A histidine on a strand near the N terminus marks this site on HPr, the phosphocarrier protein of the phosphotransferase system from Caldicellulosiruptor. The binder is a 126-residue nanobody, and numbering runs sequentially along each chain, not by an antibody scheme. All structures are computed, and every effect on binding is judged from a modelled interface rather than measured.

Target sequence: MQSLHMKIENSQGISSRAAALLVQVASKFKSLILVEKDEKRANAKSIMGLMSLMVDYGDEITIITDGEDEKEALEAVLRLIQSDFSEQVADEITQQEIKKENNEENDKENNEDDNE

Starting nanobody: QVQLVETGGGLVQPGGSLRLSCTASGFALRNSISRWVRQAPGKGLEWLSGIQGPEGTTTYADSVKGRFTISRDNAKNTLYLQMNSLQPDDTAVYFCAAGIIIPLGPLTYYVTPMYWGQGTQVTVSS

A model of the two together, with the target as the first chain:
């Protein structure tokens, strides 16, 4: 489990558009990803959760990631925020994760062998 | 004391190029979230490009992608913005800014509020 505290310096905070892009990016990771503001937590994979936090410019948040890809998840979320929630950056992150999934399938040891 | 100092601004013809530099002191840029931002006359701040962490992962705003390149020289502790194909609407004050990544524990990090340079004027005009 990792956590990172930061101040949101995006002029519109986490708008509905920003929340949708954050959900798009967060959903590509296996880790639990939470955004916390003022002791309230929202799952970063839930647009309604993120919107309920009402994160504005200047608000302080904590990003929490917990799971096998928690480092990559945290880095990806920061990269999206740093880009001012660029749709292009969200798409790049998403494509990178699809490529990683393909490589894992190729290098994999499939532990499931059939329909269990 | 943390400080960021921009240089390299000036007057350039449309289609021209400039390279901005931002020298940091008091912290290592490799352990930061660093970015370039501009403010055109009568407008708000516009994020342009960022570079983060020891890996130096770069990101760009759509408005400048393909024309601007952010880079970092860790040995000189200097951030660069190479600006090509400049047009009059690129006229602005350009700022570098950085948030320092501070480990608070083995799994807990804090990014400081952004430190800002003084800005450097870029004017694109015939």
């Amino acid at each position: 489990m990792q956590s990172l505290h930061m101040k949101i310096e995006n002029s519109q905070g986490i708008s509905s558009r920003a929340a949708a892009l954050l959900v798009q990016v967060a959903s590509k990771f296996k880790s639990l990803i939470l955004v916390e503001k003022d002791e309230k937590r929202a799952n970063a994979k839930s647009i309604m959760g993120l919107m309920s936090l009402m994160v504005d410019y200047g608000d302080e948040i904590t990003i929490i990631t917990d799971g096998e890809d928690e480092k990559e998840a945290l880095e990806a979320v920061l990269r999206l925020i740093q880009s001012d929630f660029s749709e292009q950056v969200a798409d790049e992150i998403t494509q990178q994760e699809i490529k990683k999934e393909n490589n894992e399938e190729n290098d994999k040891e499939n532990n499931e062998d059939d329909n269990e | 004391q943390v400080q960021l100092v921009e240089t390299g601004g000036g007057l350039v013809q449309p289609g021209g190029s400039l390279r901005l530099s931002c020298t940091a002191s008091g912290f290592a840029l490799r352990n930061s979230i660093s970015r370039w931002v501009r403010q055109a006359p009568g407008k708000g701040l516009e994020w342009l490009s960022g570079i983060q962490g020891p890996e130096g992962t770069t990101t760009y705003a759509d408005s400048v992608k393909g024309r601007f390149t952010i880079s970092r020289d860790n040995a000189k502790n200097t951030l660069y913005l190479q600006m090509n194909s400049l047009q009059p609407d690129d006229t602005a004050v350009y700022f570098c800014a950085a948030g320092i990544i501070i480990p608070l524990g083995p799994l807990t990090y804090y990014v400081t509020p952004m430190y800002w340079g003084q800005g450097t004027q870029v004017t694109v005009s015939s």

At the start, the nanobody's CDR3 pairs backbone to backbone with target Ser3 and His5, while CDR1, CDR2 and the framework meet a largely helical surface from target Glu75 to Glu92. Each variant is built on the running best and compared with it.

## Variant 1: Q52I

Gln52 in CDR2 hydrogen-bonds to the backbone of target Glu75 and rests against Arg79. Isoleucine here is disfavored by the calculation and is not kept. No reliable complex emerges, but losing the amide's hydrogen bond is a plausible cause.

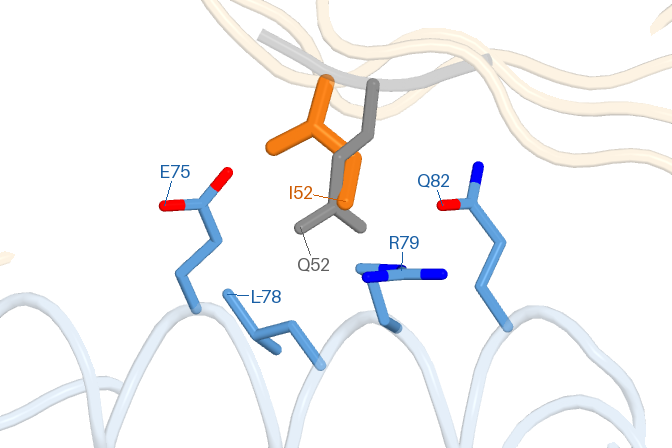
Q52I, with the old side chain in gray, the new one in orange, and target Glu75, Leu78, Arg79 and Gln82 in blue. Dashes in these pictures mark polar contacts in a single prediction; the text counts only contacts that most of the models share.

## Variant 2: T59I

Thr59 in CDR2 lies against target Arg79 and Val89. Isoleucine is predicted to be neutral, so threonine stays. The new side chain also reaches target Glu92 and Ile93, while binder Leu107 loses touch with target Gln2. The wider contact brings no evident benefit.

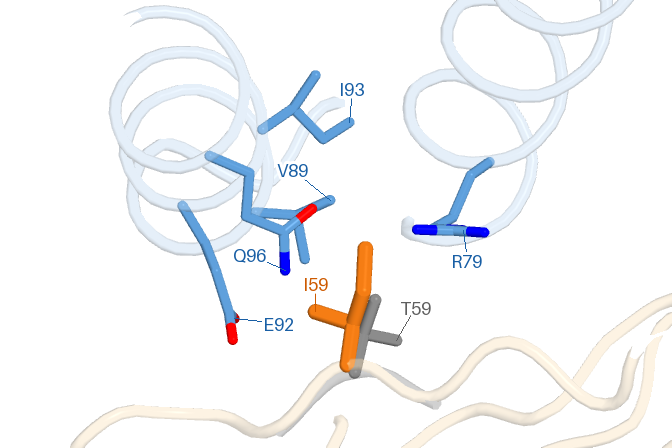
T59I near target Arg79, Val89, Glu92 and Ile93, with the old binder laid onto the new pose.

## Variant 3: G50K

Lysine replaces CDR2 Gly50, which has no persistent target contact. The substitution is predicted to be deleterious and is dropped. The binder cannot be placed with confidence, perhaps because a long, charged side chain finds no room here.

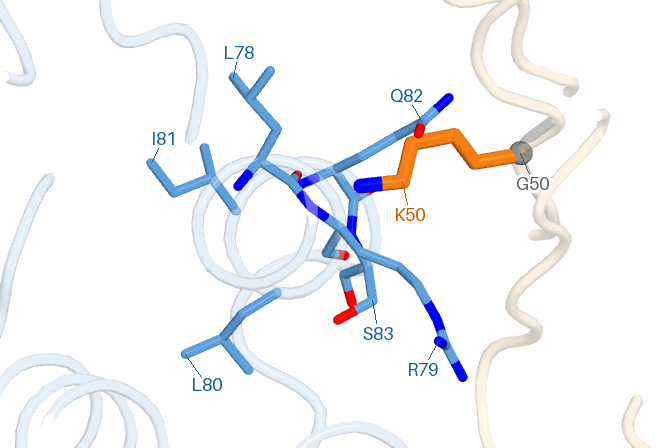
G50K laid onto the earlier pose, beside target residues Leu78 to Ser83.

## Variant 4: Y110S

Tyr110 in CDR3 leans on target His5. Serine is disfavored by the calculation, leaving the starting design as the running best. The variant's binding mode is uncertain, though a small hydroxyl group probably cannot replace an aromatic ring against the histidine.

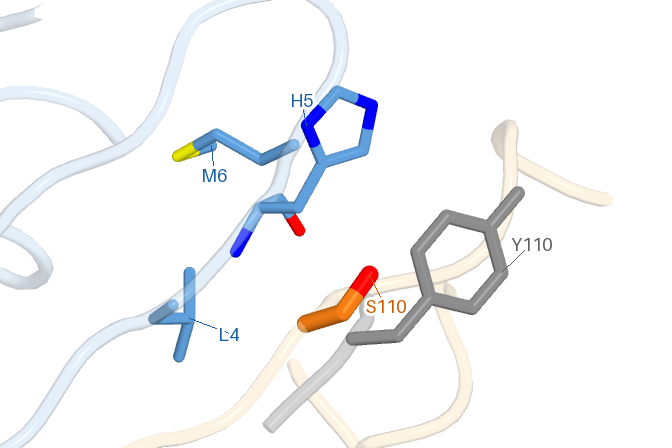
Y110S laid onto the earlier pose, with target Leu4, His5 and Met6.

## Variant 5: V111L

Val111 in CDR3 touches target Leu4 and pairs with the backbone of His5. Leucine is strongly favored by the calculation and enters the running best. It preserves those contacts and extends to target Met6, which suggests better filling of a hydrophobic patch. Elsewhere, binder Met114 meets target Gln82, and binder Lys65 loses its salt bridge to target Glu92.

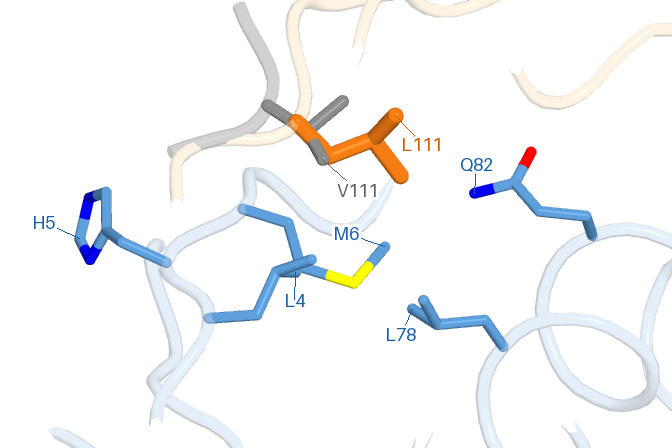
V111L among target Leu4, His5, Met6, Leu78 and Gln82.

## Variant 6: I33W

Ile33 in CDR1 sits against target Leu78 and Gln82. Tryptophan is predicted to be strongly deleterious and is discarded. The indole additionally touches target Glu75 and Arg79, but binder Gln52 loses its bond to the Glu75 backbone and binder Met114 leaves Gln82. The bulky ring probably crowds Gln52 at the helix.

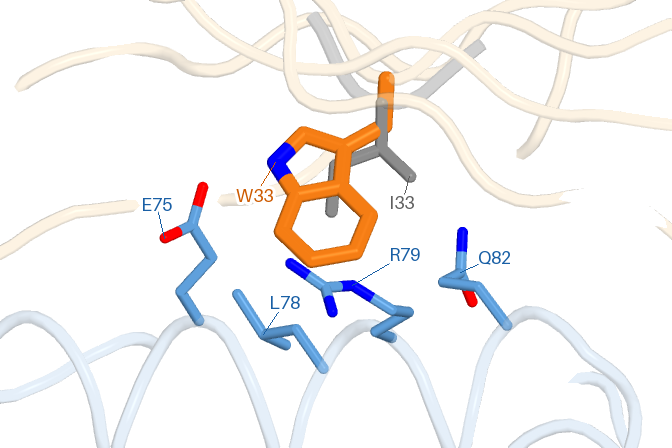
I33W against target Glu75, Leu78, Arg79 and Gln82.

## Variant 7: T59I with Leu111

In the current running best, binder Thr59 contacts only target Val89. Isoleucine is again predicted to be neutral and is not adopted. It lies against target Arg79 and Glu92 instead, while target Gln82 gains packing from binder Arg35 and loses it from Met114. Either β-branched residue seems acceptable at position 59.

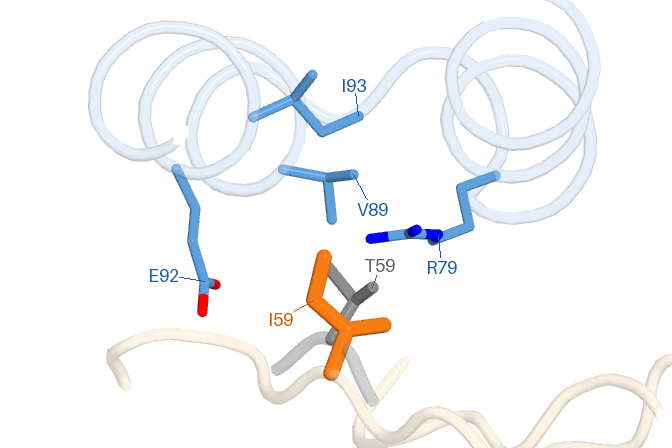
T59I with target Arg79, Val89, Glu92 and Ile93.

## Variant 8: R35I and T108Q

Arg35 in CDR1 hydrogen-bonds to the backbone of target Gln82, and Thr108 in CDR3 only grazes target Ser3. Changing them to isoleucine and glutamine is strongly disfavored by the calculation, and neither is kept. The model gives no dependable arrangement of the complex. Isoleucine cannot supply arginine's hydrogen bond, but the effects of the two substitutions cannot be separated.

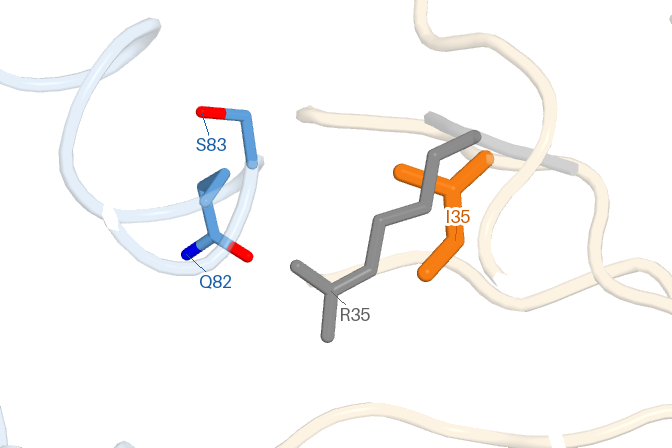
R35I beside target Gln82 and Ser83.

## Variant 9: L111F and P113I

Binder Leu111 contacts target Leu4 and Met6 and pairs with His5, while binder Pro113 brushes target Glu9. Phenylalanine and isoleucine together are predicted to be strongly deleterious, so the running best stands. Phe111 retains leucine's contacts, Ile113 makes no lasting one, and binder Lys65 regains its salt bridge. These contacts do not explain the result; an oversized ring or the loss of proline's rigidity might.

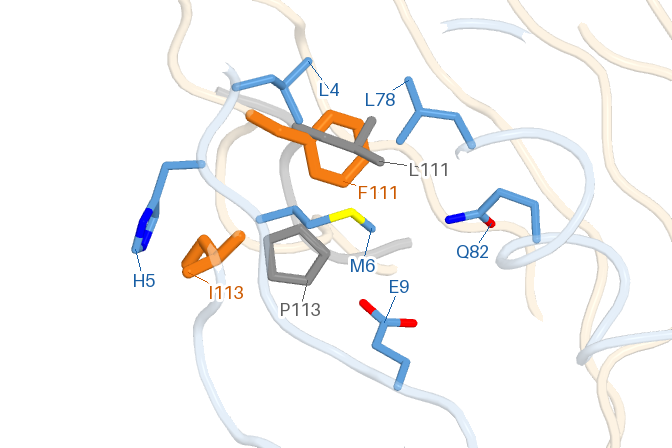
L111F and P113I near target Leu4, His5, Met6 and Glu9.

## Variant 10: L107G

Leu107 in CDR3 lies over target Met1 and Gln2, and its backbone bonds to that of Ser3. Glycine is predicted to be beneficial and is carried forward. The side-chain contacts vanish, the backbone bond survives, and binder Lys65 again pairs with target Glu92. Glycine's flexibility may let the loop join the target strand with less strain.

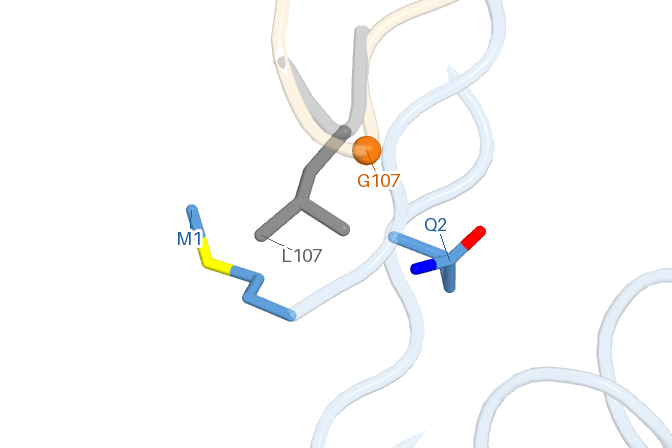
L107G beside target Met1 and Gln2.

## Variant 11: G99R and T108H

In CDR3, Gly99 has no stable target contact and Thr108 scarcely reaches target Ser3. The calculation favors arginine and histidine at these positions, and both join the running best. Arg99 hydrogen-bonds to target Gln82 and the Lys7 backbone and lies along Glu9, while His108 hydrogen-bonds to target Ser3. Binder Gln52 gains a bond to the target Arg79 backbone, and binder Arg35 loses one to Gln82. The new polar network probably accounts for the gain, although neither substitution is tested alone.

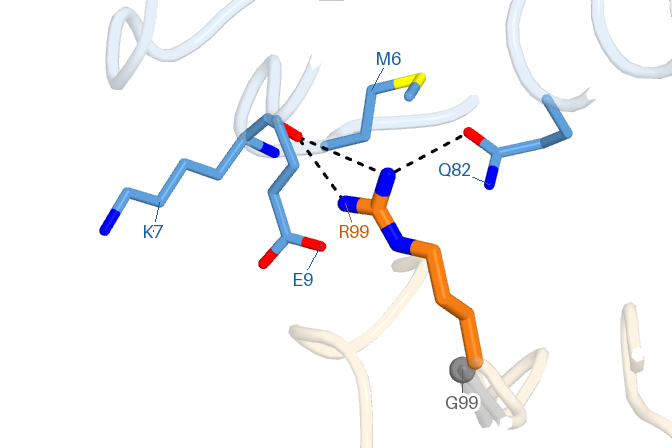
G99R with target Met6, Lys7, Glu9 and Gln82.

## Variant 12: I33A

Binder Ile33 still rests on target Leu78 and Gln82. Trimming it to alanine is predicted to be beneficial and gives a new running best. Ala33 hardly contacts Gln82, but binder Gln52 now settles against Leu78. Together with the tryptophan result, this suggests that a small residue at position 33 leaves Gln52 room to approach the helix.

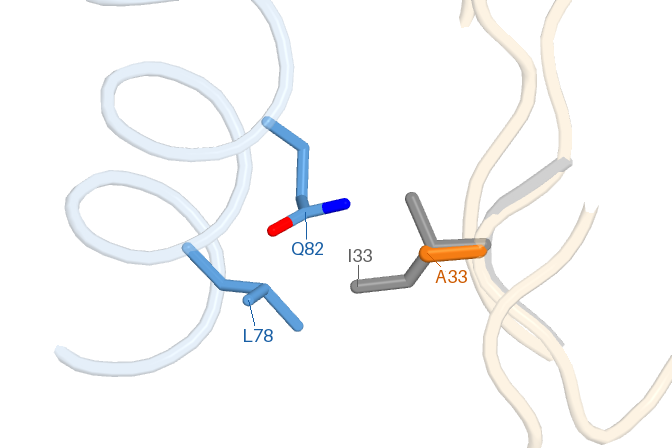
I33A facing target Leu78 and Gln82.

## Variant 13: Y110S in the altered loop

Binder Tyr110 continues to lie against target His5. Serine is strongly disfavored by the calculation in this background, and tyrosine is retained. Ser110 only skims target Leu4 and His5, and the binder shifts. Binder Gln52 loses its hydrogen bond to target Arg79, Thr59 its packing there, and Arg99 its bond to target Gln82. The ring therefore seems to help position the whole nanobody.

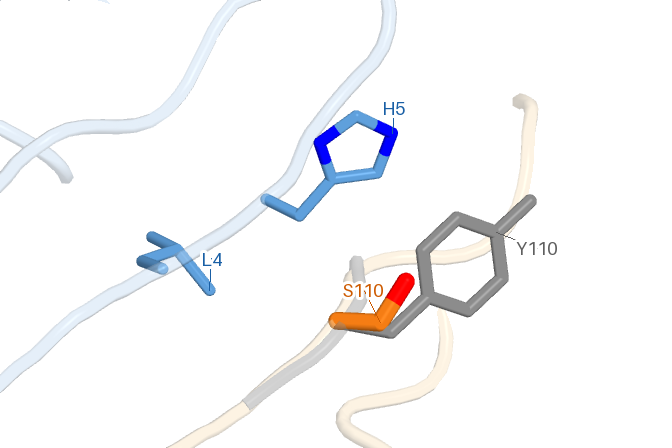
Y110S next to target Leu4 and His5.

## Variant 14: Q52H

Binder Gln52 now bonds to the backbone of target Glu75 and Arg79 and contacts Leu78 and Arg79. Histidine is predicted to be strongly deleterious and is set aside. It touches the same residues without the hydrogen bonds, probably because a rigid ring cannot reproduce the reach and orientation of the amide.

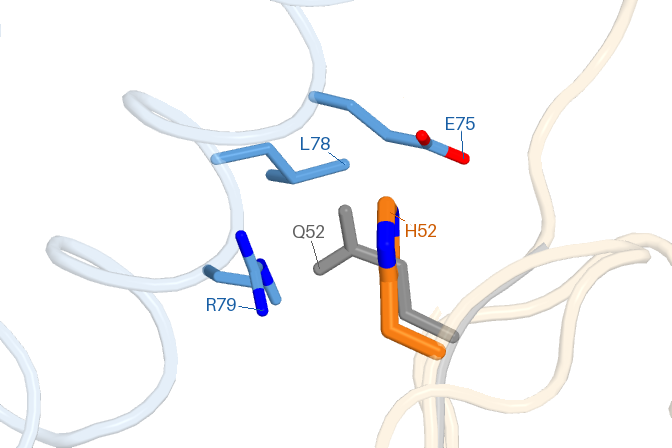
Q52H against target Glu75, Leu78 and Arg79.

## Variant 15: Q52E

Glutamate keeps the shape of binder Gln52 but replaces the amide that bonds to the target helix. The calculation strongly disfavors it, so glutamine remains. Glu52 keeps only the packing against target Arg79, and binder Glu55 comes close to the like charge of target Glu75. A carboxylate cannot donate hydrogen bonds to backbone carbonyls, which likely explains much of the loss.

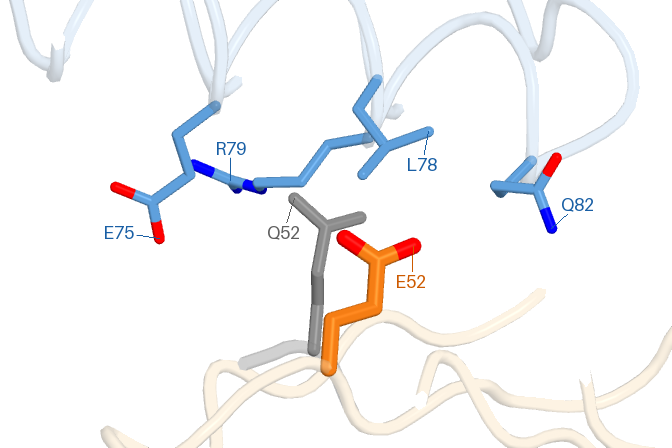
Q52E with target Glu75, Leu78, Arg79 and Gln82.

## Variant 16: L111V and M114A

Binder Leu111 contacts target Leu4, Met6 and Leu78 and pairs with His5, while the backbone of binder Met114 bonds to target Glu9. Shortening them to valine and alanine is favored by the calculation, and both substitutions are kept. The backbone bonds of both positions persist, Val111 packs only against Leu4, and binder Tyr109 gains contact with target Leu74. Binder Arg35 and Thr57 lose hydrogen bonds to target Gln82 and Glu75, respectively, and binder Thr59 leaves Arg79.

The contacts offer no clear explanation. Leucine is strongly preferred to valine in variant 5, so either Ala114 outweighs a cost at position 111 or the altered surroundings change which size fits.

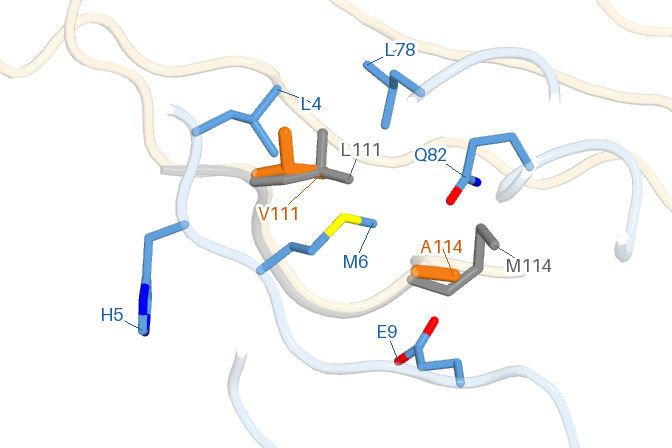
L111V and M114A with target Leu4, His5, Met6, Glu9, Leu78 and Gln82.

## What the target asks of a binder

Variant 16 is the best design overall and is strongly favored by the calculation over the start. It carries I33A, G99R, L107G, T108H and M114A, with position 111 back at valine, and its interface is predicted with confidence.

Final nanobody: QVQLVETGGGLVQPGGSLRLSCTASGFALRNSASRWVRQAPGKGLEWLSGIQGPEGTTTYADSVKGRFTISRDNAKNTLYLQMNSLQPDDTAVYFCAARIIIPLGPGHYYVTPAYWGQGTQVTVSS

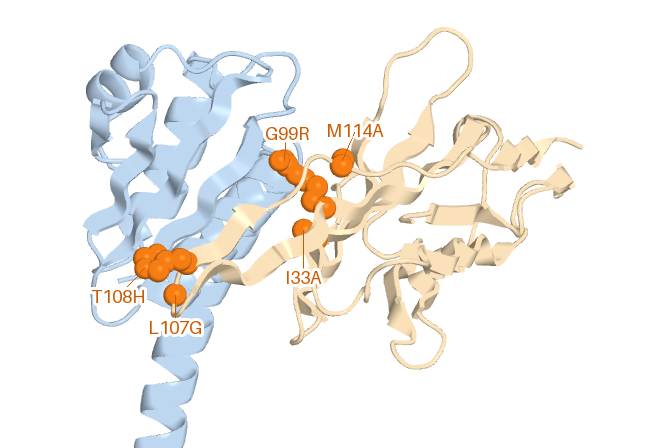
The whole final complex, with the target in pale blue, the binder in pale orange and side chains that differ from the start as orange spheres.

The predictions favor a CDR3 that pairs with the backbone of target Ser3 and His5 through binder positions 107, 109 and 111. They prefer glycine to leucine at 107, the tyrosine ring at 110 against His5, and an aliphatic residue at 111 against target Leu4, whose best size may depend on its neighbors. Binder Arg99, which links target Lys7 and Gln82 and forms a salt bridge with Glu9 in the final model, is favored jointly with His108. Ala114 is likewise supported only as part of a pair.

On the helical surface, the predictions favor a neutral amide at binder position 52, bonded to the backbone of target Glu75 and Arg79, with a small residue at binder position 33. Position 59 accepts threonine or isoleucine. Framework Trp47, Asp62 and Lys65 also contact the target but are untested.

The calculation argues against replacing binder Gln52, reducing Tyr110 to serine, or placing tryptophan at 33 or lysine at 50. It also disfavors R35I with T108Q and L111F with P113I. Across the series, extra contact alone is a poor guide to predicted binding, and a smaller side chain can be favored when the strand pairing and the hydrogen bonds of Gln52 stay intact.